# Designing a nanobody against an arsenical resistance repressor

The target is a bacterial helix-turn-helix arsenical resistance operon repressor.

Target sequence: MEQNYKAYAKSLKVLSDETRLKIMDLLGEGELCACELLEEFSITQPTLSYHMKMLCDSGLVVSRKDGSMVKYTLNHDSLDDLKAFFKHMASGMLV

Starting nanobody, numbered sequentially along the chain: EVQLVESGGGLVQPGGSLRLSCAASGFEFDFNSMSWVRQAPGKGLEWVADIDSDGDDIYYVDSVKGRFTISRDNAKKSLYLQMNSLRAEDTAVYYCARIVPSYSSGYKIQHRGQGTLVTVSS

Modelled complex:
């Protein structure tokens, strides 16, 4: 299969946002719920929900339901793949 | 727990149609892109179609363009695949899936259901 440039472009567009980068960094420490994320930002719950939808839709973040609560984690498979893509570019960029 | 349950497969003649359904639970379905993948007898998995969380961005493998339509109903937490003008080469187990890109293999399946068998035979 050829390189999945559409998926990579989508991920990069989603990461091109200061708030979403901070969310990703916070999730690097482990699983968090929406309430825990809201404590770190001066944004509304609908605004956070928009960001989480963008992150989940791109595959960078995974959600799961735990009773009535939704919890979020980084999708390390997606991140590792993005790292591999960049590493390939860097090693082959001598042109 | 994440659950994906496919249904709607069956035996159909070439040129016929089937509609596959997938019921989702255990995650925020309306926040997630969804995919159909398939596995023909004795073959590896093949990605078939993607749809984003809102249904605005839709992609198909070239072999099914114009014949298959992916859709979703976020209120019912359901994913669909309308398959028209079916051919023998469409014979496969079809899986509702959550996938991520993979540099080495094109994609990796994060979650899938048990699959539903589609057999296209005259």
């Amino acid at each position: 299969m050829e390189q999945n440039y559409k998926a990579y472009a989508k991920s990069l567009k989603v990461l091109s946002d200061e708030t979403r980068l901070k969310i990703m960094d916070l999730l690097g420490e482990g699983e968090l719920c929406a309430c825990e994320l809201l404590e770190e930002f001066s944004i509304t719950q609908p605004t956070l929900s928009y960001h989480m939808k963008m992150l989940c839709d791109s595959g960078l973040v995974v959600s799961r339901k735990d009773g009535s609560m939704v919890k979020y984690t980084l999708n390390h498979d997606s991140l590792d793949d993005l790292k591999a893509f960049f590493k390939h570019m860097a090693s082959g960029m001598l042109v | 727990e994440v659950q994906l349950v496919e249904s709607g497969g069956g035996l159909v003649q070439p040129g016929g149609s089937l509609r596959l359904s997938c019921a989702a639970s255990g995650f925020e379905f309306d926040f997630n892109s969804m995919s159909w993948v398939r596995q023909a007898p004795g073959k590896g998995l093949e990605w078939v179609a993607d749809i984003d969380s809102d249904g605005d961005d839709i992609y198909y493998v070239d072999s099914v363009k114009g014949r298959f339509t992916i859709s979703r109903d976020n209120a019912k937490k359901s994913l669909y695949l309308q398959m028209n003008s079916l051919r023998a080469e469409d014979t496969a187990v079809y899986y509702c899936a959550r996938i991520v890109p993979s540099y080495s293999s094109g994609y990796k399946i994060q979650h899938r259901g048990q699959g539903t068998l589609v057999t296209v035979s005259s």

Every structure and binding outcome here is a computed prediction, not a measurement.

## Round 1: G26E+K108N

With G26E+K108N, the nanobody is predicted to bind worse, so the starting design remains the template. There, binder Gly26 shares a backbone hydrogen bond with target Lys65, while binder Lys108 lies against target Asp77 and forms a salt bridge with it. The variant cannot be placed reliably on the target. Neutral asparagine cannot preserve the charge pairing, although either replacement could be responsible.

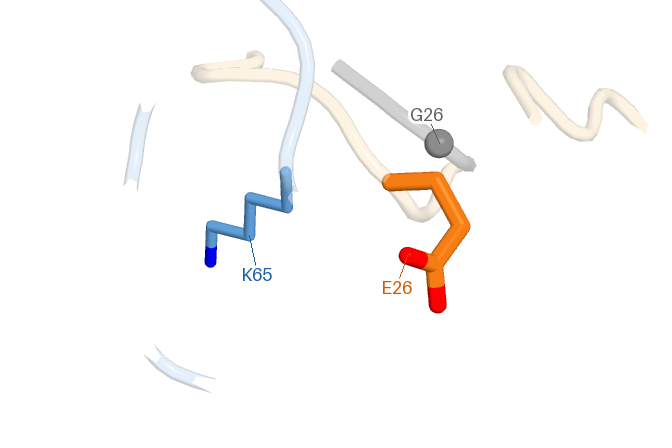
G26E is shown near target Lys65, with the old side chain in gray, the new one in orange and the target in blue. In every panel, a dashed line is a polar contact in that particular model; a bond that most other predictions lack is treated as absent in the text.

## Round 2: F27L+E28R

The pair F27L+E28R is predicted to impair binding severely and is discarded. Binder Phe27 only grazes the target, but its neighbor Glu28 rests against target Ser63, Val70 and Tyr72, hydrogen bonding to Tyr72 and, through backbone, to Ser63. No dependable complex emerges for the variant. A longer, positive side chain may suit this site poorly.

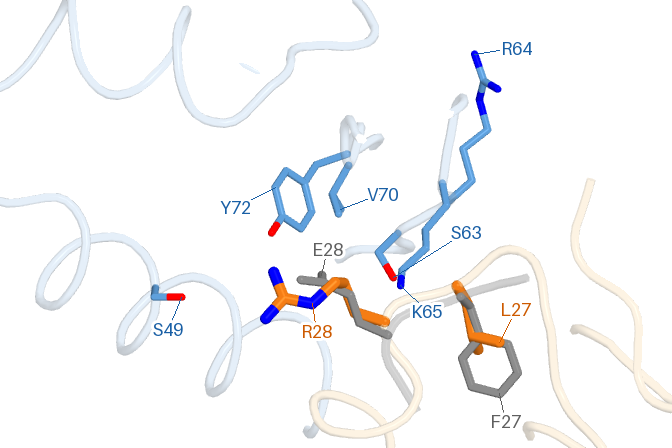
F27L+E28R appears with target Ser63, Arg64, Lys65, Val70 and Tyr72.

## Round 3: V100I

With V100I, the modelled interaction gets stronger, and this design becomes the template. Val100, in the binder's CDR3 loop, only just reaches target Gly59, Asn75, Asp77 and Ser78. Isoleucine settles against Asp77 and Ser78, suggesting that its extra carbon fills spare room. Binder Tyr103 also gains a backbone hydrogen bond to target Tyr8, while binder Lys108 loses its packing against target Asp77 but keeps the salt bridge.

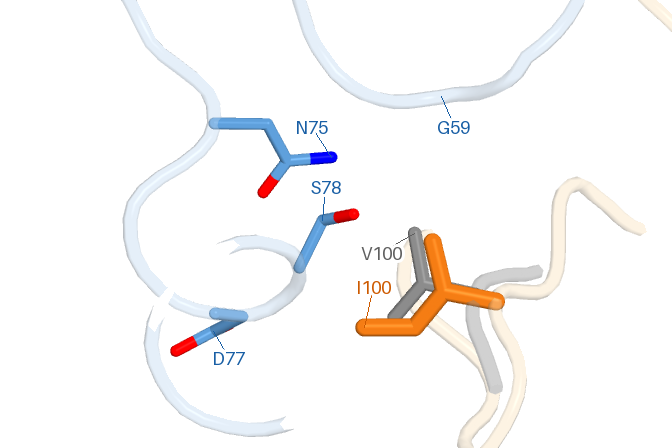
V100I is shown among target Gly59, Asn75, Asp77 and Ser78.

## Round 4: N32L+S102F

The N32L+S102F variant is expected to be a much weaker binder, and the template stands. Binder Asn32 lightly touches target Cys56 and Asp57, and binder Ser102 has a backbone hydrogen bond to target Asn4. Both polar residues become larger and hydrophobic. Crowding is plausible, but the variant's position is too uncertain to show it.

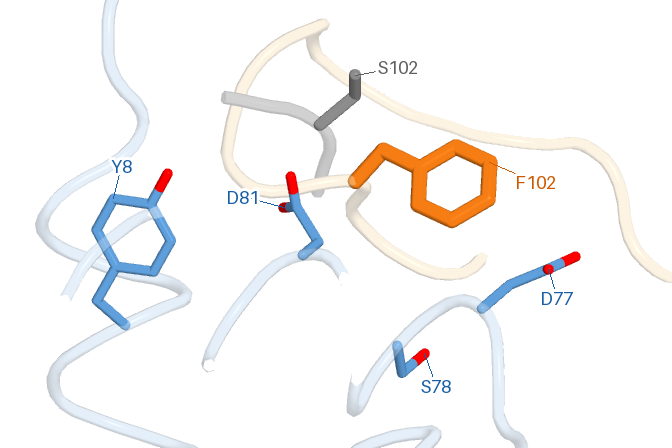
S102F appears with target Tyr8, Asp77, Ser78 and Asp81.

## Round 5: N32A+I99V

After N32A+I99V, predicted affinity falls sharply, so neither replacement is kept. Binder Asn32 is at the fringe of the contact, binder Ile99 has no consistent target partner, and the variant yields no reliable complex. The contacts do not explain the result; these side chains may support the binder's own loops.

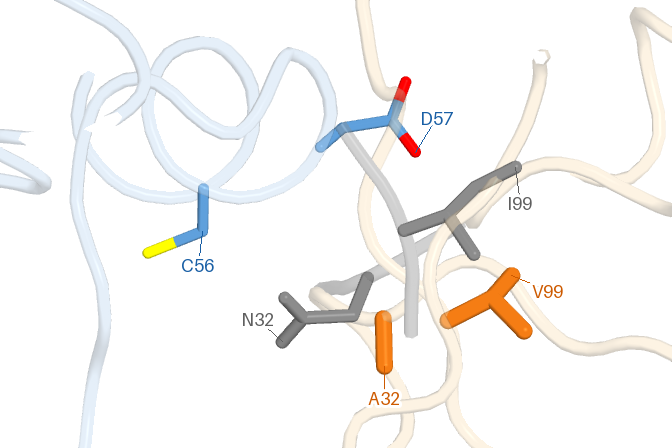
N32A+I99V is shown with target Cys56 and Asp57.

## Round 6: F31W+K108H

A design carrying F31W+K108H is predicted to bind far worse and is set aside. In the template, binder Phe31 nestles against target Met52, Lys53 and Cys56, and binder Lys108 pairs with target Asp77. The new contacts are uncertain. Tryptophan may be too bulky for the first site, and mostly neutral histidine is probably a poor salt bridge partner at the second.

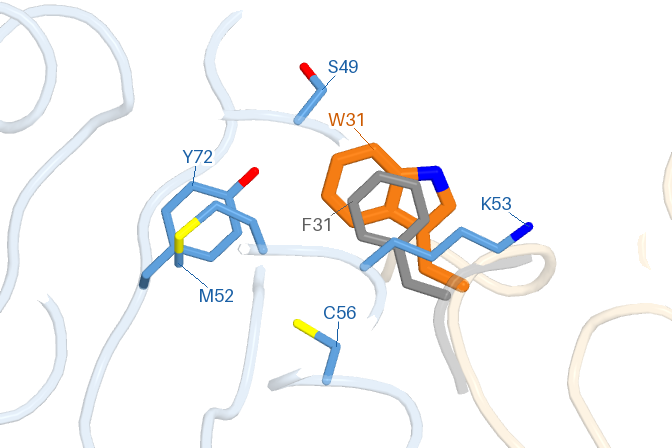
F31W appears beside target Ser49, Met52, Lys53, Cys56 and Tyr72.

## Round 7: G26F+Y103R

With G26F+Y103R, the modelled interaction gets much weaker, leaving the template unchanged. Binder Tyr103 lies against target Phe85 and His88 and hydrogen bonds to the latter, a natural setting for a polar aromatic ring. Binder Gly26 may provide the flexibility to meet the backbone of target Lys65. The variant has no trustworthy placement, and the two effects cannot be separated.

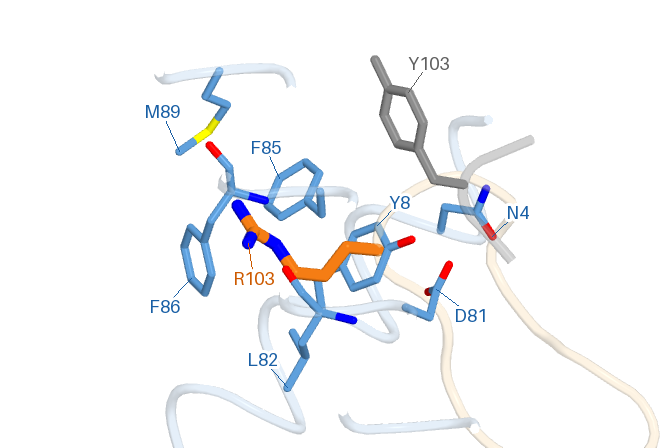
Y103R, with the variant laid onto the earlier design's pose, is shown near target Tyr8, Asp81 and Phe85.

## Round 8: D30E+Y59E

The pair D30E+Y59E is predicted to improve binding, and both replacements enter the template. Binder Tyr59 simply rests against target Lys6, whereas Glu59 keeps that contact and adds a salt bridge. The binder's own Asp57 now pairs with the same lysine. Binder position 30 only brushes target Lys53 before and after, so charge pairing at Lys6 is the likelier explanation, though Y59E is not tested alone.

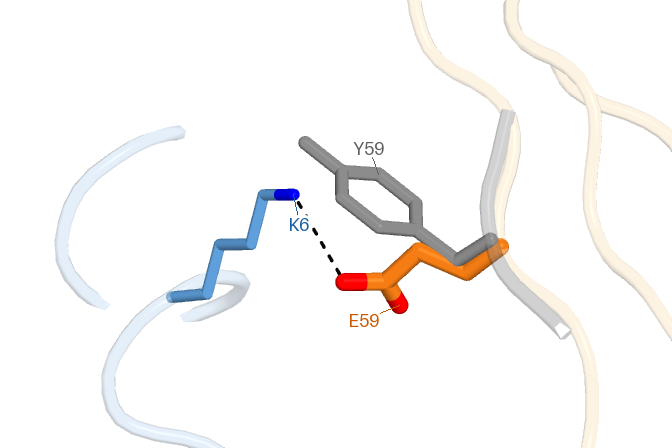
Y59E is shown beside target Lys6.

## Round 9: P101A+G106H

After P101A+G106H, predicted affinity falls steeply, and the pair is dropped. Binder Pro101 fits against target Asn4, Ala7 and Tyr8, while alanine reaches only Asn4. Binder Gly106 has a backbone hydrogen bond to target Asn4, but histidine finds no lasting partner. A new contact between binder Tyr103 and target Ala84 apparently cannot offset the looser fit along the target's first helix.

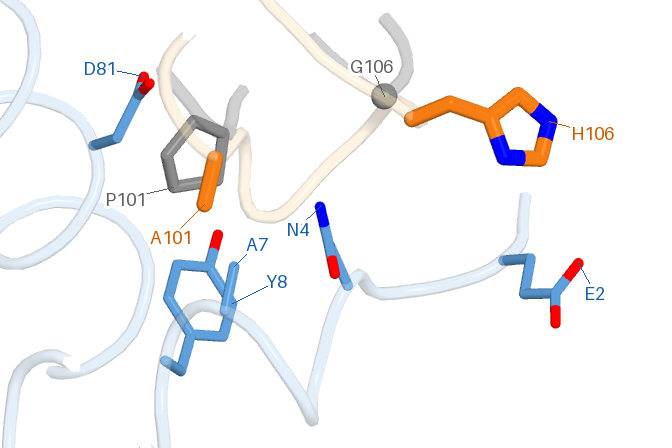
P101A+G106H appears with target Glu2, Asn4, Ala7, Tyr8 and Asp81.

## Round 10: Y107R

The Y107R variant is predicted to bind far worse and is not kept. Binder Tyr107 merely skims target Asn4, and arginine makes no stable contact. Elsewhere, binder Ser33 loses its backbone-mediated hydrogen bonds with target Asp57, and binder Ile100 shifts its contact from target Asp77 to Gly59. New hydrogen bonds join binder Arg98 to target Ser63 and binder Tyr103 to target Asn4. Such scattered changes suggest that Tyr107 helps set how the nanobody sits.

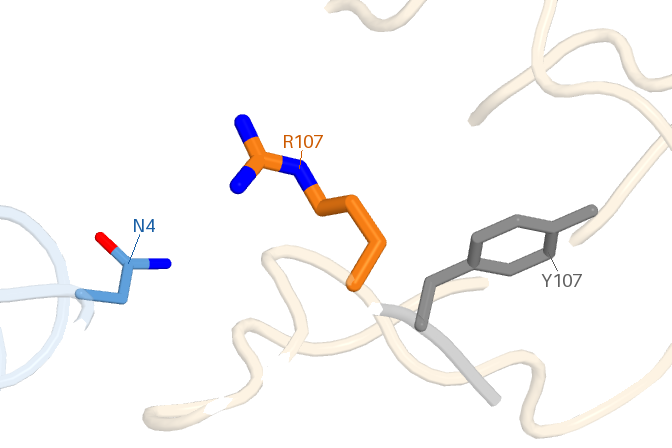
Y107R is shown near target Asn4, with the old binder laid onto the new pose.

## Round 11: E28V+F31E

Combining E28V+F31E is predicted to impair binding greatly, so the template stays. Binder Val28 still meets target Ser63 and Val70 but loses glutamate's packing and hydrogen bond with Tyr72. Binder Glu31 retains the contact with target Lys53 and the backbone bond to target Asp57, but gives up Ser49, Met52 and Cys56. The backbone bonds survive at both positions, which points to the side chains as the source of the loss.

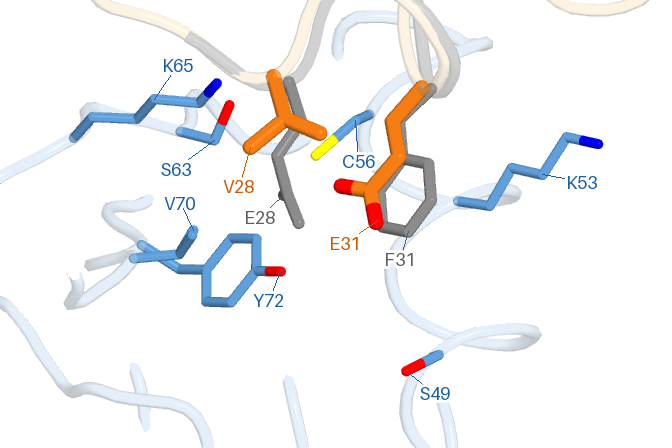
E28V+F31E appears with target Ser49, Lys53, Cys56, Ser63, Val70 and Tyr72.

## Round 12: E28L+Y103R

The E28L+Y103R design is expected to be a weaker binder and is passed over. Binder Leu28 preserves glutamate's packing but cannot hydrogen bond to target Tyr72. Binder Arg103 keeps tyrosine's contacts with target Asp81, Phe85 and His88 and adds Ala84, yet loses the backbone hydrogen bond to Tyr8. Similar packing seems not to make up for the missing polar interactions.

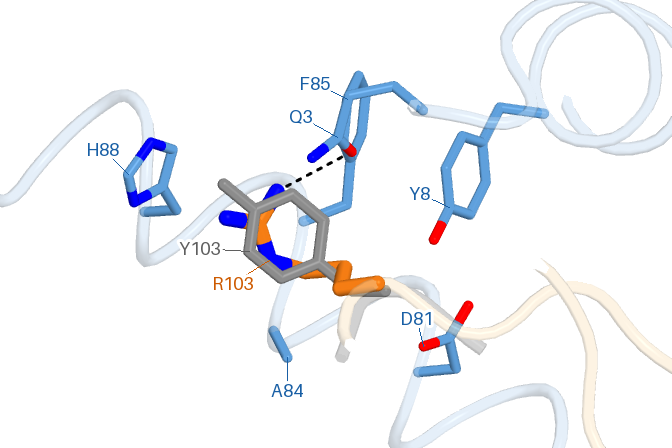
Y103R is shown among target Tyr8, Asp81, Ala84, Phe85 and His88.

## Round 13: D54W+R98I

After D54W+R98I, predicted affinity rises, and the pair joins the template. Binder Asp54 forms a salt bridge with target Lys53; tryptophan instead spreads across target Lys53, Met54 and Asp57. Binder Arg98 hardly reaches target Val62, and isoleucine has no regular contact. Meanwhile, binder Glu30 gains a backbone hydrogen bond to target Lys53, and binder Phe31 leaves target Ser49. Broad packing may outweigh the salt bridge, although R98I could also contribute.

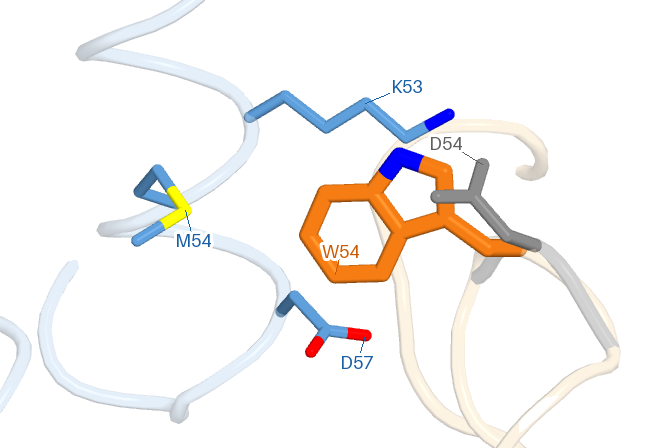
D54W appears beside target Lys53, Met54 and Asp57.

## Round 14: F27Y+W54S

With F27Y+W54S, the modelled interaction gets weaker, and the template is retained. Either ring at binder position 27 only grazes target Ser63, Arg64 and Lys65. Binder Ser54, however, reduces tryptophan's broad contact to a light touch on target Lys53, probably the main cost. Hydrogen bonds from binder Glu30 to target Lys53 and binder Gln110 to target Asp77 also vanish, while binder Glu59 gains packing against target Lys6.

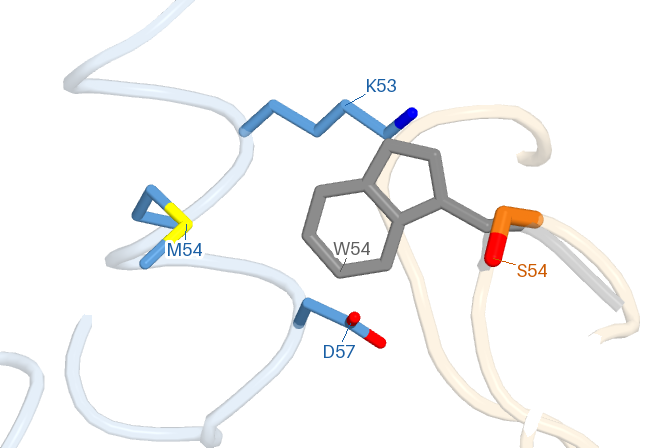
W54S is shown with target Lys53, Met54 and Asp57.

## Round 15: F31Q+S53D

The F31Q+S53D variant is expected to be a far weaker binder and is discarded. Binder Ser53 sits against target Asp57 and hydrogen bonds to it, so aspartate could bring like charges together. Glutamine also removes binder Phe31's ring from target Met52, Lys53 and Cys56. Both explanations are tentative, since the new complex is poorly defined.

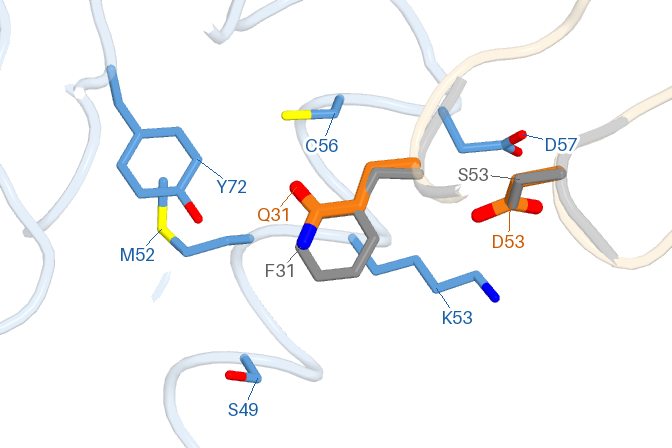
F31Q+S53D, with the variant laid onto the earlier design's pose, appears near target Met52, Lys53, Cys56 and Asp57.

## Round 16: S33I+Y103R

With S33I+Y103R, the nanobody is predicted to bind much worse, and the template holds. Binder Ser33 hydrogen bonds to target Lys10 and Asp57, and isoleucine lacks its hydroxyl. Arginine again replaces the binder's ring beside target Phe85 and His88. The variant's arrangement is uncertain, but Y103R allows a defined complex in round 12, suggesting that S33I adds a cost of its own.

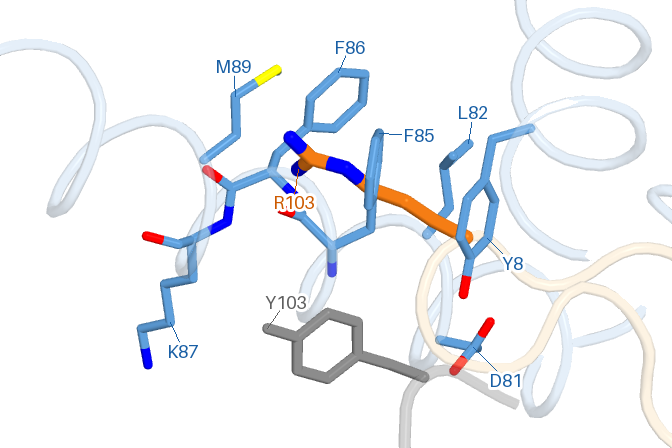
Y103R, with the variant laid onto the earlier design's pose, is shown with target Tyr8, Asp81, Leu82 and Phe85.

## The best design

The best design carries D30E+D54W+Y59E+R98I+V100I. It is predicted to bind far better than the starting nanobody, and its interface is modelled with confidence.

Final sequence: EVQLVESGGGLVQPGGSLRLSCAASGFEFEFNSMSWVRQAPGKGLEWVADIDSWGDDIEYVDSVKGRFTISRDNAKKSLYLQMNSLRAEDTAVYYCAIIIPSYSSGYKIQHRGQGTLVTVSS

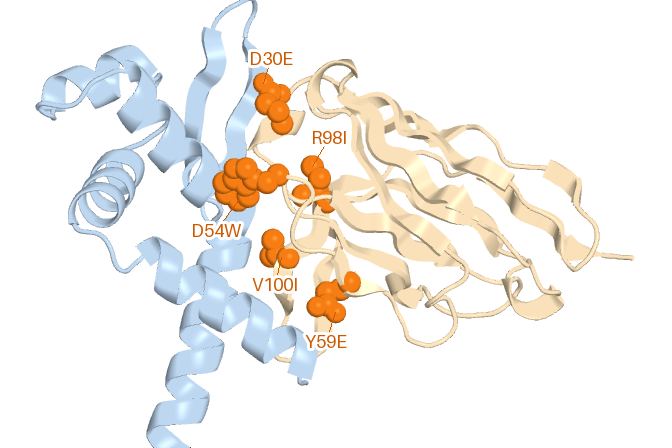
The whole final complex shows the target in pale blue, the binder in pale orange and side chains that differ from the start as orange spheres.

## What this target wants from a binder

Along the target helix from Met52 to Asp57, the predictions favor aromatic packing by binder Phe31 and Trp54, with the small hydroxyl side chains of binder Ser33 and Ser53 bonding to target Asp57. At the target's strands, they favor binder Gly26 beside Lys65, and binder Glu28, which both packs and hydrogen bonds with Tyr72.

In CDR3, they favor hydrophobic Ile100 against target Asp77 and Ser78, Pro101 against target Ala7 and Tyr8, and Tyr103 against target Phe85 and His88. Complementary charges complete the interface: binder Asp57 and Glu59 face target Lys6, and binder Lys108, supported by polar Gln110, faces target Asp77.

The predictions argue against an acid at binder position 53, added bulk at 26 or 33, and loss of packing at 31, 54 or 101, though these lessons come from paired replacements. They also favor keeping binder Asn32 and Tyr107, since a residue with little direct contact may still hold the interface in shape.